# Shaping a minibinder against a DUF222 domain-containing protein

The target, a DUF222 domain-containing protein from Pseudonocardiales bacterium, has this sequence: MREPVVAMSSCLDGLRGTLGGLDDNGITQTLRDIEKLTRETQSVMLGVVAEIEARGIAVREGFSTTQRLLAGMLQLSAAEARMRVEHAVMVGARRTITGQTLAPRLPATAAALAAGQIGTGQLRVITRPSRRCPHRSRHRRGTVRKRIWPATPATSIPADCGSSPSGWSPPSTPTGRRRPRTPPR

The starting design, a 70-residue minibinder: MMSEKEIKEIIKISEDAKKALKELKEAMKKLKKVDSKDGNVKAAIYIRLFRLLLRLFVLLEENRRRRKKR

Co-folded model of the target and the binder:
Amino acid sequence: MREPVVAMSSCLDGLRGTLGGLDDNGITQTLRDIEKLTRETQSVMLGVVAEIEARGIAVREGFSTTQRLLAGMLQLSAAEARMRVEHAVMVGARRTITGQTLAPRLPATAAALAAGQIGTGQLRVITRPSRRCPHRSRHRRGTVRKRIWPATPATSIPADCGSSPSGWSPPSTPTGRRRPRTPPR
Amino acid sequence: MMSEKEIKEIIKISEDAKKALKELKEAMKKLKKVDSKDGNVKAAIYIRLFRLLLRLFVLLEENRRRRKKR
Repeated sequence: MREPVVAMSSCLDGLRGTLGGLDDNGITQTLRDIEKLTRETQSVMLGVVAEIEARGIAVREGFSTTQRLLAGMLQLSAAEARMRVEHAVMVGARRTITGQTLAPRLPATAAALAAGQIGTGQLRVITRPSRRCPHRSRHRRGTVRKRIWPATPATSIPADCGSSPSGWSPPSTPTGRRRPRTPPR
Repeated sequence: MMSEKEIKEIIKISEDAKKALKELKEAMKKLKKVDSKDGNVKAAIYIRLFRLLLRLFVLLEENRRRRKKR
């Protein structure tokens, strides 16, 4: 185990031990701080995934894709493994064939995640497949309806739309009560 | 050997790591002095320690990668 990682675990143990003694301000401040730390840590984790992708480690380990490697190694669902790879490709560092590091595809988004100003929920909205060229949709992917649900927690969209916008059960559209996001801007 | 640009990058990362380590040591000293009843202060220090350790981990891994010898 790497020394900084072991020490970070000890810090979490220590923090855990303080919770019962915090006053209300301490609790709410701790919540804000933990959320920011979680986001900063996710930035590092996505950077690791991006490096795994860039080095082609999955193929050397006998997996057809980085997604399959992650699912096996970390025991993730296929959907979560895919999401991490998609996020990592967009916000992680890239490499040229000479080995030089290139800026991420979304450099401002990557910086915001690294600073803990956004989390993976915002990444999910930013990288949502319907904004890219989704080739699975039967009717038109660009068909504007429904793709815009950023205010709803992604988990609530009918599971088919959120975690698995299953093309095979289209009628279970997000009860997307087309509840209009009132003036989004 | 390494290019001038690579050397400058390693020096910068090393300087940042030294700064983070110094701040880590200072935060650890403060943690030892905090009364066990001052939970809010202890929580804030543990959070800062975690953040500093995360930064240190990243800097050390980047430095190790750049110093990889051929």

The site is mostly helical. Target residues M8, C11, L12, L15, L37 and V44 form a hydrophobic surface, bordered by charged groups such as D23, K36 and E40. The binder lays its third helix along this surface. All structures and outcomes here are model predictions, and none comes from an experiment.

Each step makes one or more changes to the binder and is compared with the working design, the best so far.

## 1. L54H/E61I

What happens when helix 3 takes histidine at 54 and isoleucine at 61?

Result: The pair is inferior by the score and is dropped. H54 touches the same target residues as leucine, M8, E40 and V44, but brings a polar ring to a largely greasy spot. I61 gives up glutamate's salt bridge to target R2 and finds no lasting partner. Either change could be responsible.

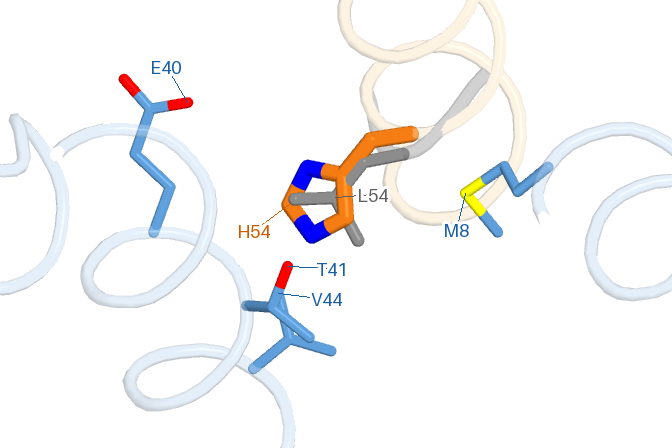
L54H beside target M8, E40, T41 and V44, with the old side chain gray, the new one orange and the target's residues blue. Here and below, any dashes link polar atoms that lie close in one sampled model; the text follows the consensus of the predictions, so the two can differ.

## 2. F50Y/R51V

How do tyrosine and valine fare in the middle of helix 3?

Result: Predicted affinity falls sharply, and the pair is discarded. The model no longer places the binder reliably. Binder F50 had sat among target M8, C11, L12 and L37, where a hydroxyl may be hard to bury. Valine cannot reproduce the salt bridge from binder R51 to target E40. The two effects cannot be separated.

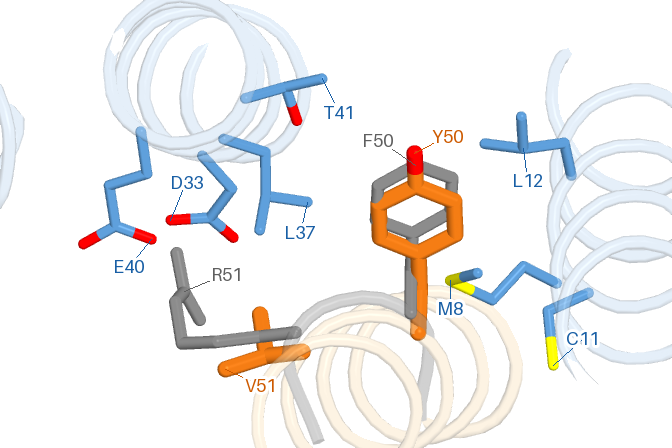
F50Y/R51V with target M8, C11, L12, L37 and E40.

## 3. A27N/K30L

Does swapping two side chains on helix 2 matter?

Result: The pair is predicted to be neutral and is not kept. Neither position has a lasting target contact, before or after.

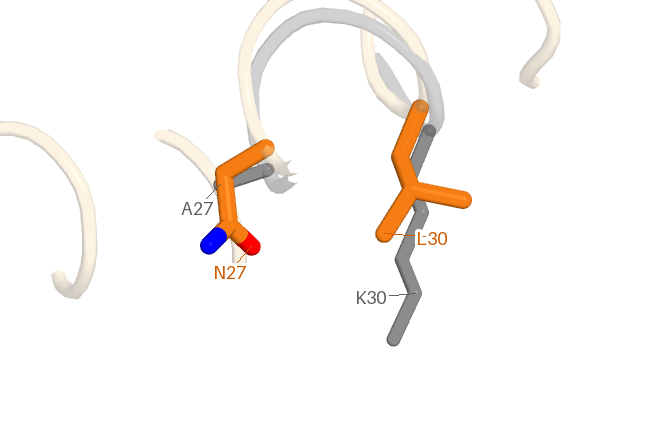
A27N/K30L, with no target residue near enough to draw.

## 4. K69N

What does asparagine do in the binder's tail?

Result: The score is about level, so lysine stays. K69 has no regular partner, and N69 only grazes target R95 and G99.

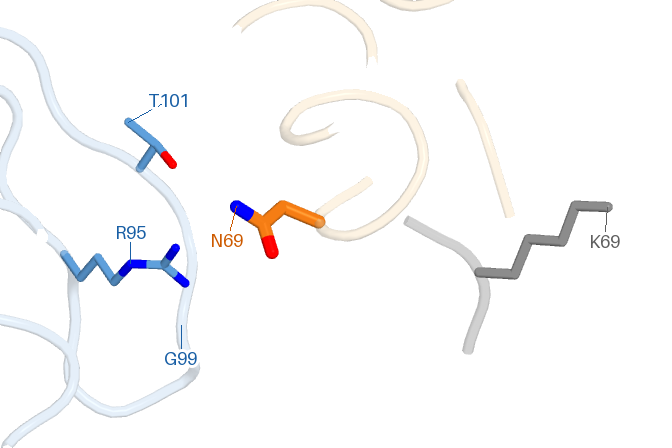
K69N near target R95, G99 and T101, with the old binder laid onto the new pose.

## 5. G39A/E61F

What follows from alanine at 39 and phenylalanine at 61, toward opposite ends of helix 3?

Result: Predicted affinity rises, and both changes enter the working design. Where glycine only brushed target T18 and L22, A39 rests against G21 and L22. F61 trades the salt bridge with target R2 for packing against V48 and E51, plausibly extending the hydrophobic interface.

Nearby, binder F57 gains target V44 while losing P4, and binder R65 forms a salt bridge with target E51. This step alone cannot divide the credit.

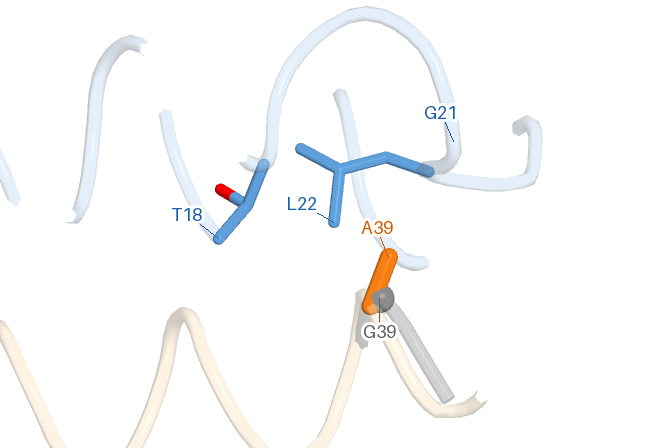
G39A with target T18, G21 and L22.

## 6. L53Y

How does an aromatic ring compare with leucine at 53 in helix 3?

Result: The design is more likely to bind, by the model, and Y53 is carried forward. Tyrosine keeps leucine's contacts with target A7 and M8 and reaches C11, which binder L49 stops touching. Its broader face probably covers this part of the target helix better.

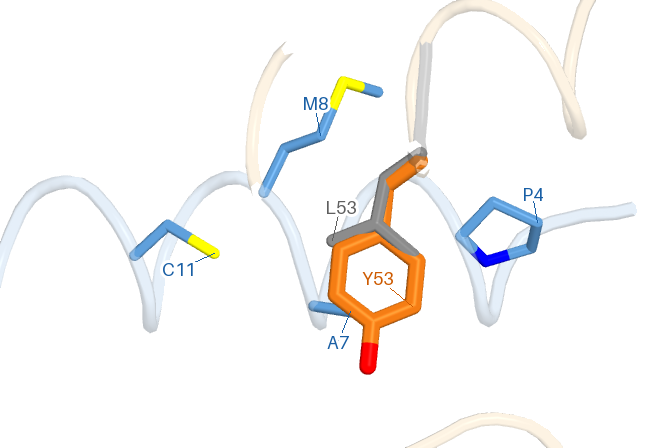
L53Y with target P4, A7, M8 and C11.

## 7. K8R

Does arginine differ from lysine at this helix 1 position?

Result: Predicted affinity holds steady, and the change is left out. The positive charge is conserved, and neither side chain engages the target.

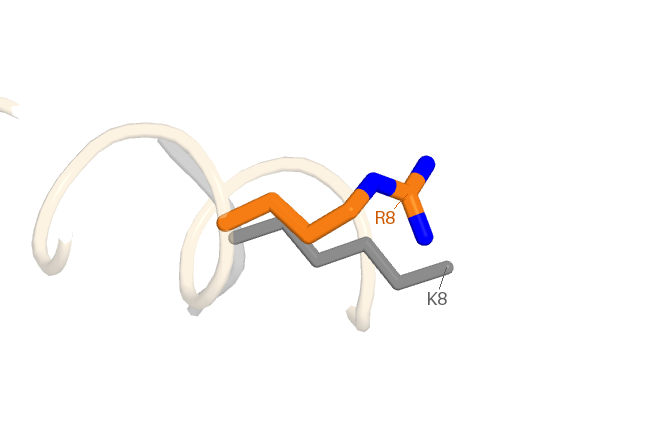
K8R, with no target residue within drawing range.

## 8. M28K

What if a methionine in helix 2 becomes a charged lysine?

Result: The change is neutral by the score, so methionine remains. Both residues lie away from the interface.

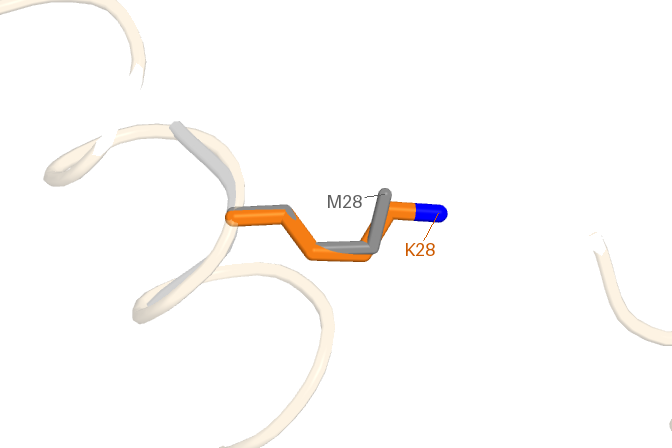
M28K, with no target residue close enough to show.

## 9. R64Y

How does tyrosine serve in place of arginine late in helix 3?

Result: The design is about as likely to bind, by the model, and R64 stays. Both side chains lean on target M1, suggesting that this contact needs no charge. Binder L60 gains target P4, and binder K68 no longer sits near the like-charged target R55, with no evident net benefit.

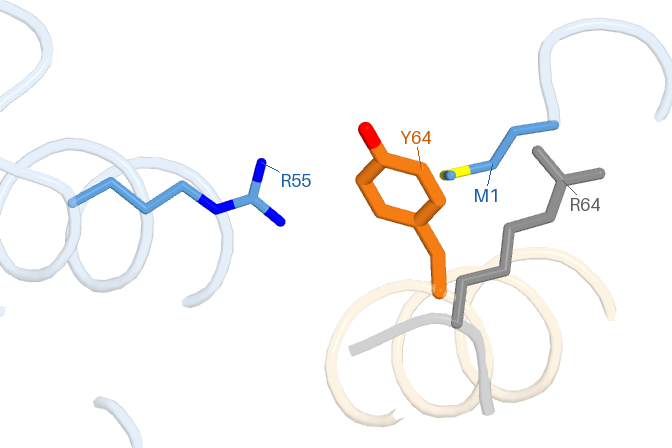
R64Y with target M1 and R55.

## 10. R51W/L54I

What do tryptophan at 51 and isoleucine at 54 do to the center of helix 3?

Result: The pair is predicted to be strongly deleterious and is rejected. No dependable bound arrangement emerges. Binder R51 had packed against target L37 and paired with E40, while binder L54 had fitted against target M8, E40 and V44.

Tryptophan removes the charge and adds bulk, and isoleucine branches closer to the backbone than leucine. Both steps that replace R51 fare very badly, which hints that its salt bridge matters, but each includes a second change.

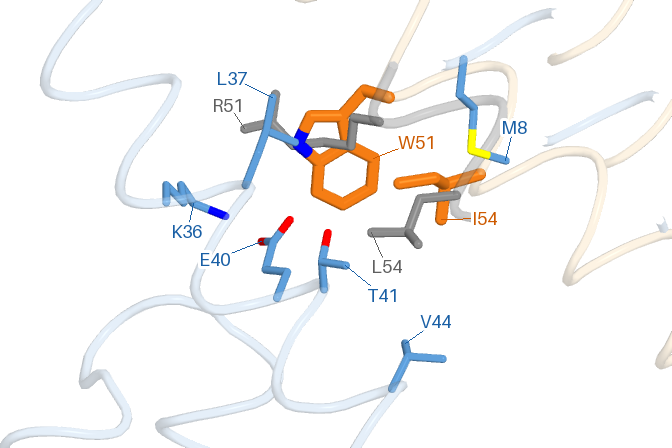
R51W/L54I with target M8, K36, L37, E40 and V44.

## 11. R65K

Can lysine stand in for arginine near the end of helix 3?

Result: Predicted affinity is essentially unchanged, and arginine is retained. K65 preserves the packing and salt bridge with target E51, so either positive side chain seems adequate. It also avoids arginine's close approach to the positive target R95, without apparent gain.

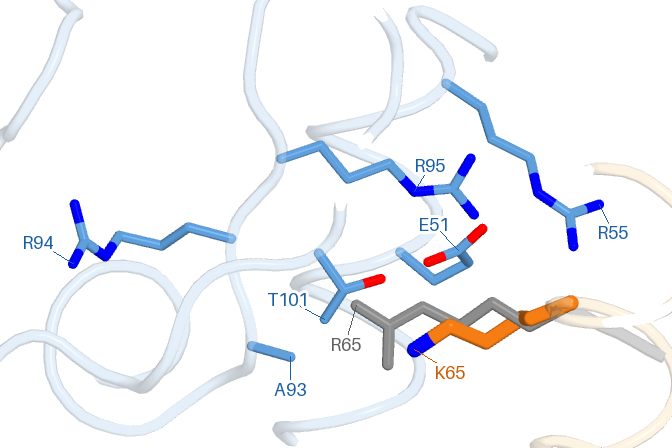
R65K with target E51, R55 and R95.

## 12. E6N

What is the effect of an amide in place of an acid early in helix 1?

Result: The change is superior by the score and joins the working design. Binder E6 had hydrogen-bonded to the backbone of target M1 while lying against target E3, another acid. N6 instead hydrogen-bonds to E3. The likely benefit is that a polar partnership replaces the crowding of two negative charges.

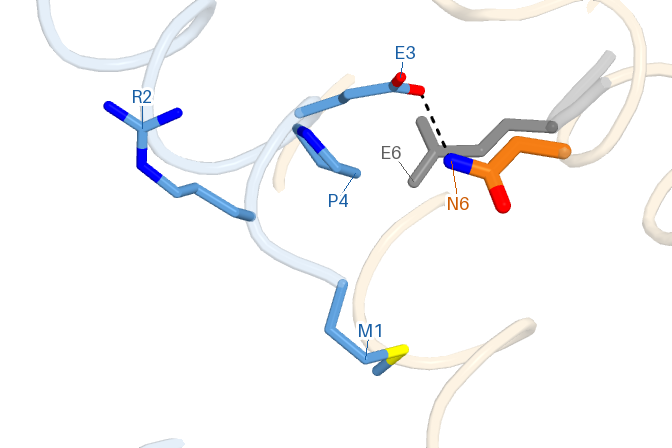
E6N with target M1, R2, E3 and P4.

## 13. L60Y

How does tyrosine compare with leucine at 60 in helix 3?

Result: Predicted affinity falls, and leucine stays. Y60 still lies against target M1, and binder Y53 gains target P4, but the hydrogen bonds from binder S3 and N6 to target E3 disappear. The larger ring may shift the start of the target chain away from those partners.

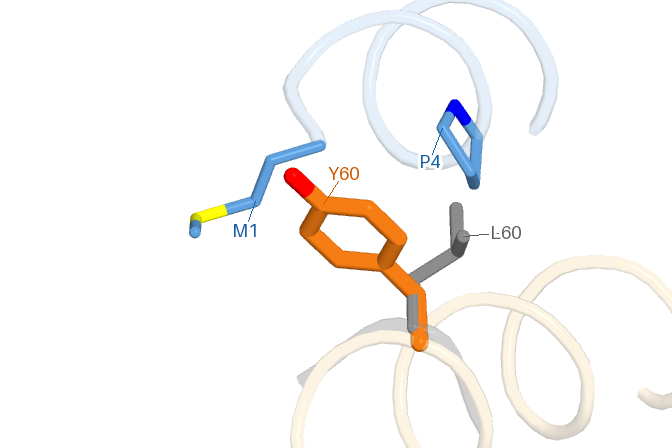
L60Y with target M1 and P4.

## 14. A39G

What happens when position 39 returns to glycine?

Result: The reversal is predicted to be neutral, and the working design keeps alanine. Packing against target G21 and L22 fades to a light touch at no clear cost. This points to E61F as the main source of the gain in step 5.

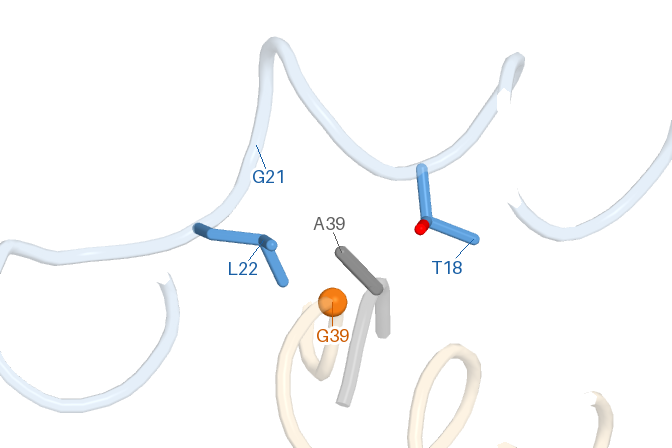
A39G with target T18, G21 and L22.

## 15. K69N

Does asparagine in the tail behave differently in the present working design?

Result: Again the score hardly moves, and the change is set aside. N69 skims target R95, T98 and G99, apparently too lightly to improve on a lysine with no partner.

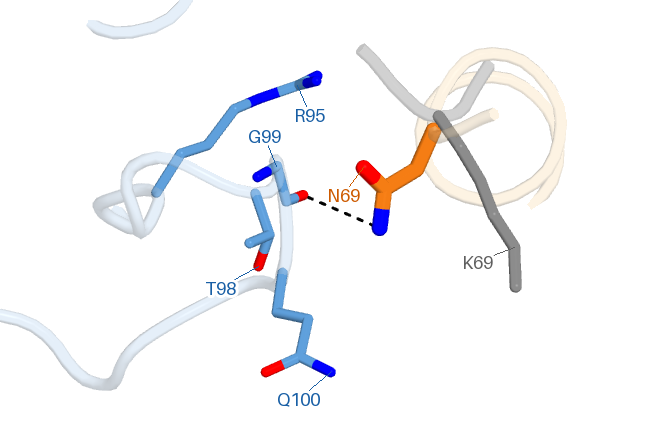
K69N with target R95, T98, G99 and Q100.

## 16. K30L

What does leucine at 30 in helix 2 do on its own?

Result: The change is predicted to be neutral and is not adopted. As in step 3, neither lysine nor leucine holds any contact with the target.

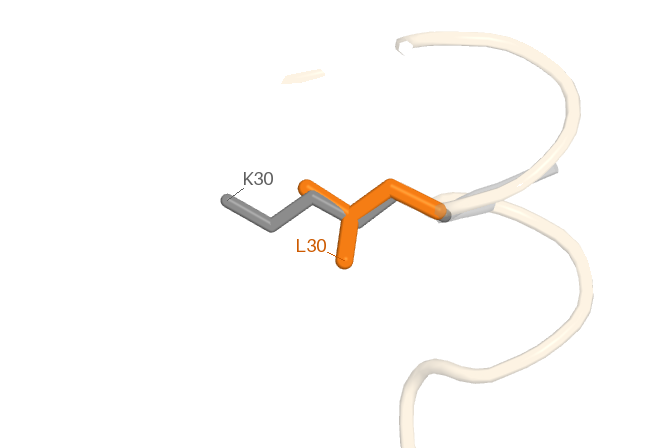
K30L, with no target residue near enough to appear.

## 17. D16G

How does the design respond to glycine in helix 2?

Result: Predicted affinity stays about the same, and aspartate is kept. Neither residue engages the target. Glycine generally destabilizes helices, but no penalty shows here.

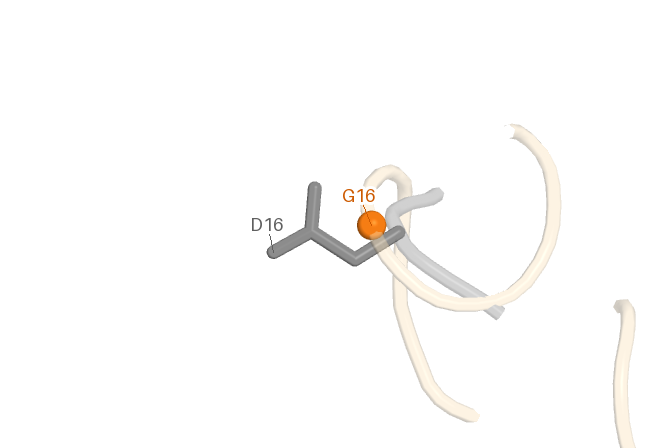
D16G, with no target residue close enough to draw.

## 18. L60Y/R64Y

What do two tyrosines, a turn apart in helix 3, do together?

Result: The design is less likely to bind, by the model, and the pair is dropped. Both original residues packed against target M1. Now Y60 lies against target P4, and Y64 only grazes M1 and R55. Binder S3 and N6 again lose their hydrogen bonds to target E3. Since L60Y alone causes the same loss and R64Y was neutral earlier, position 60 is the likelier cause.

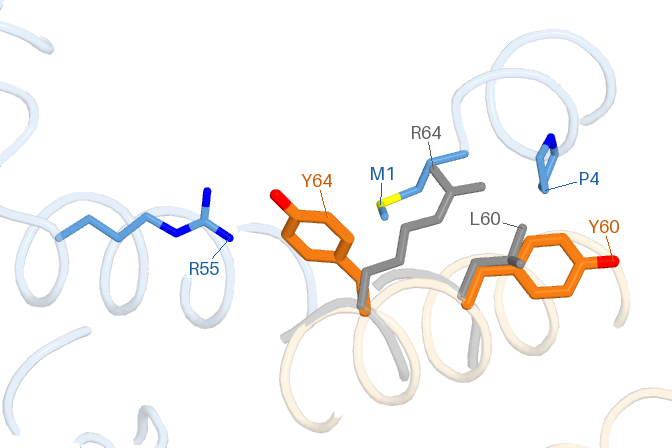
L60Y/R64Y with target M1, P4 and R55.

## The final design and what the target wants

The best design overall carries E6N/G39A/L53Y/E61F. It is far superior to the start by the score, and its interface is predicted with confidence.

Its sequence: MMSEKNIKEIIKISEDAKKALKELKEAMKKLKKVDSKDANVKAAIYIRLFRLYLRLFVLLFENRRRRKKR

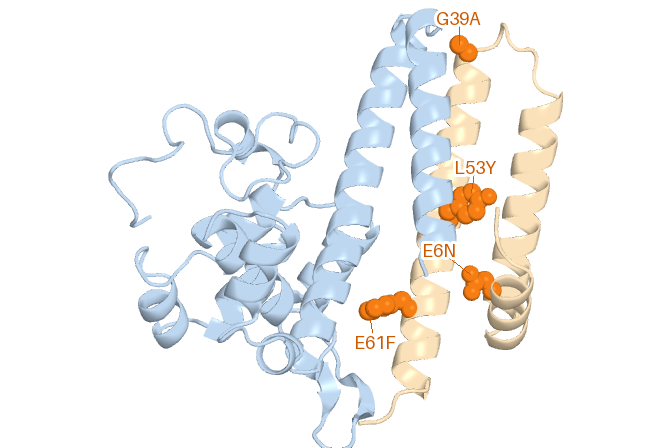
The whole final complex, with the target pale blue, the binder pale orange and the side chains that differ from the start as orange spheres.

The predictions favor a long hydrophobic face on binder helix 3, rich in aromatic rings. Binder Y46, I47, F50 and L54 cover the target surface around M8, C11, L15 and L37, while F57 and V58 meet target V44. Of these, only F50 and L54 are varied, always alongside another change. Tyrosine is favored at 53, against target A7, M8 and C11, and phenylalanine appears to suit 61, against target V48 and E51.

Around that face, the favored design matches polar groups to the target's acids. Binder N40 hydrogen-bonds to target D23, and binder S3 and N6 to target E3. Binder R51 pairs with target E40. Position 39 accepts alanine or glycine, and 65 accepts arginine or lysine.

The predictions argue against an acid at binder position 6, tyrosine at 60, and the tested pairs that disturb F50, R51 or L54. The changes tried on helix 2, at position 8 and in the tail, where target contact is slight or absent, bring no predicted gain.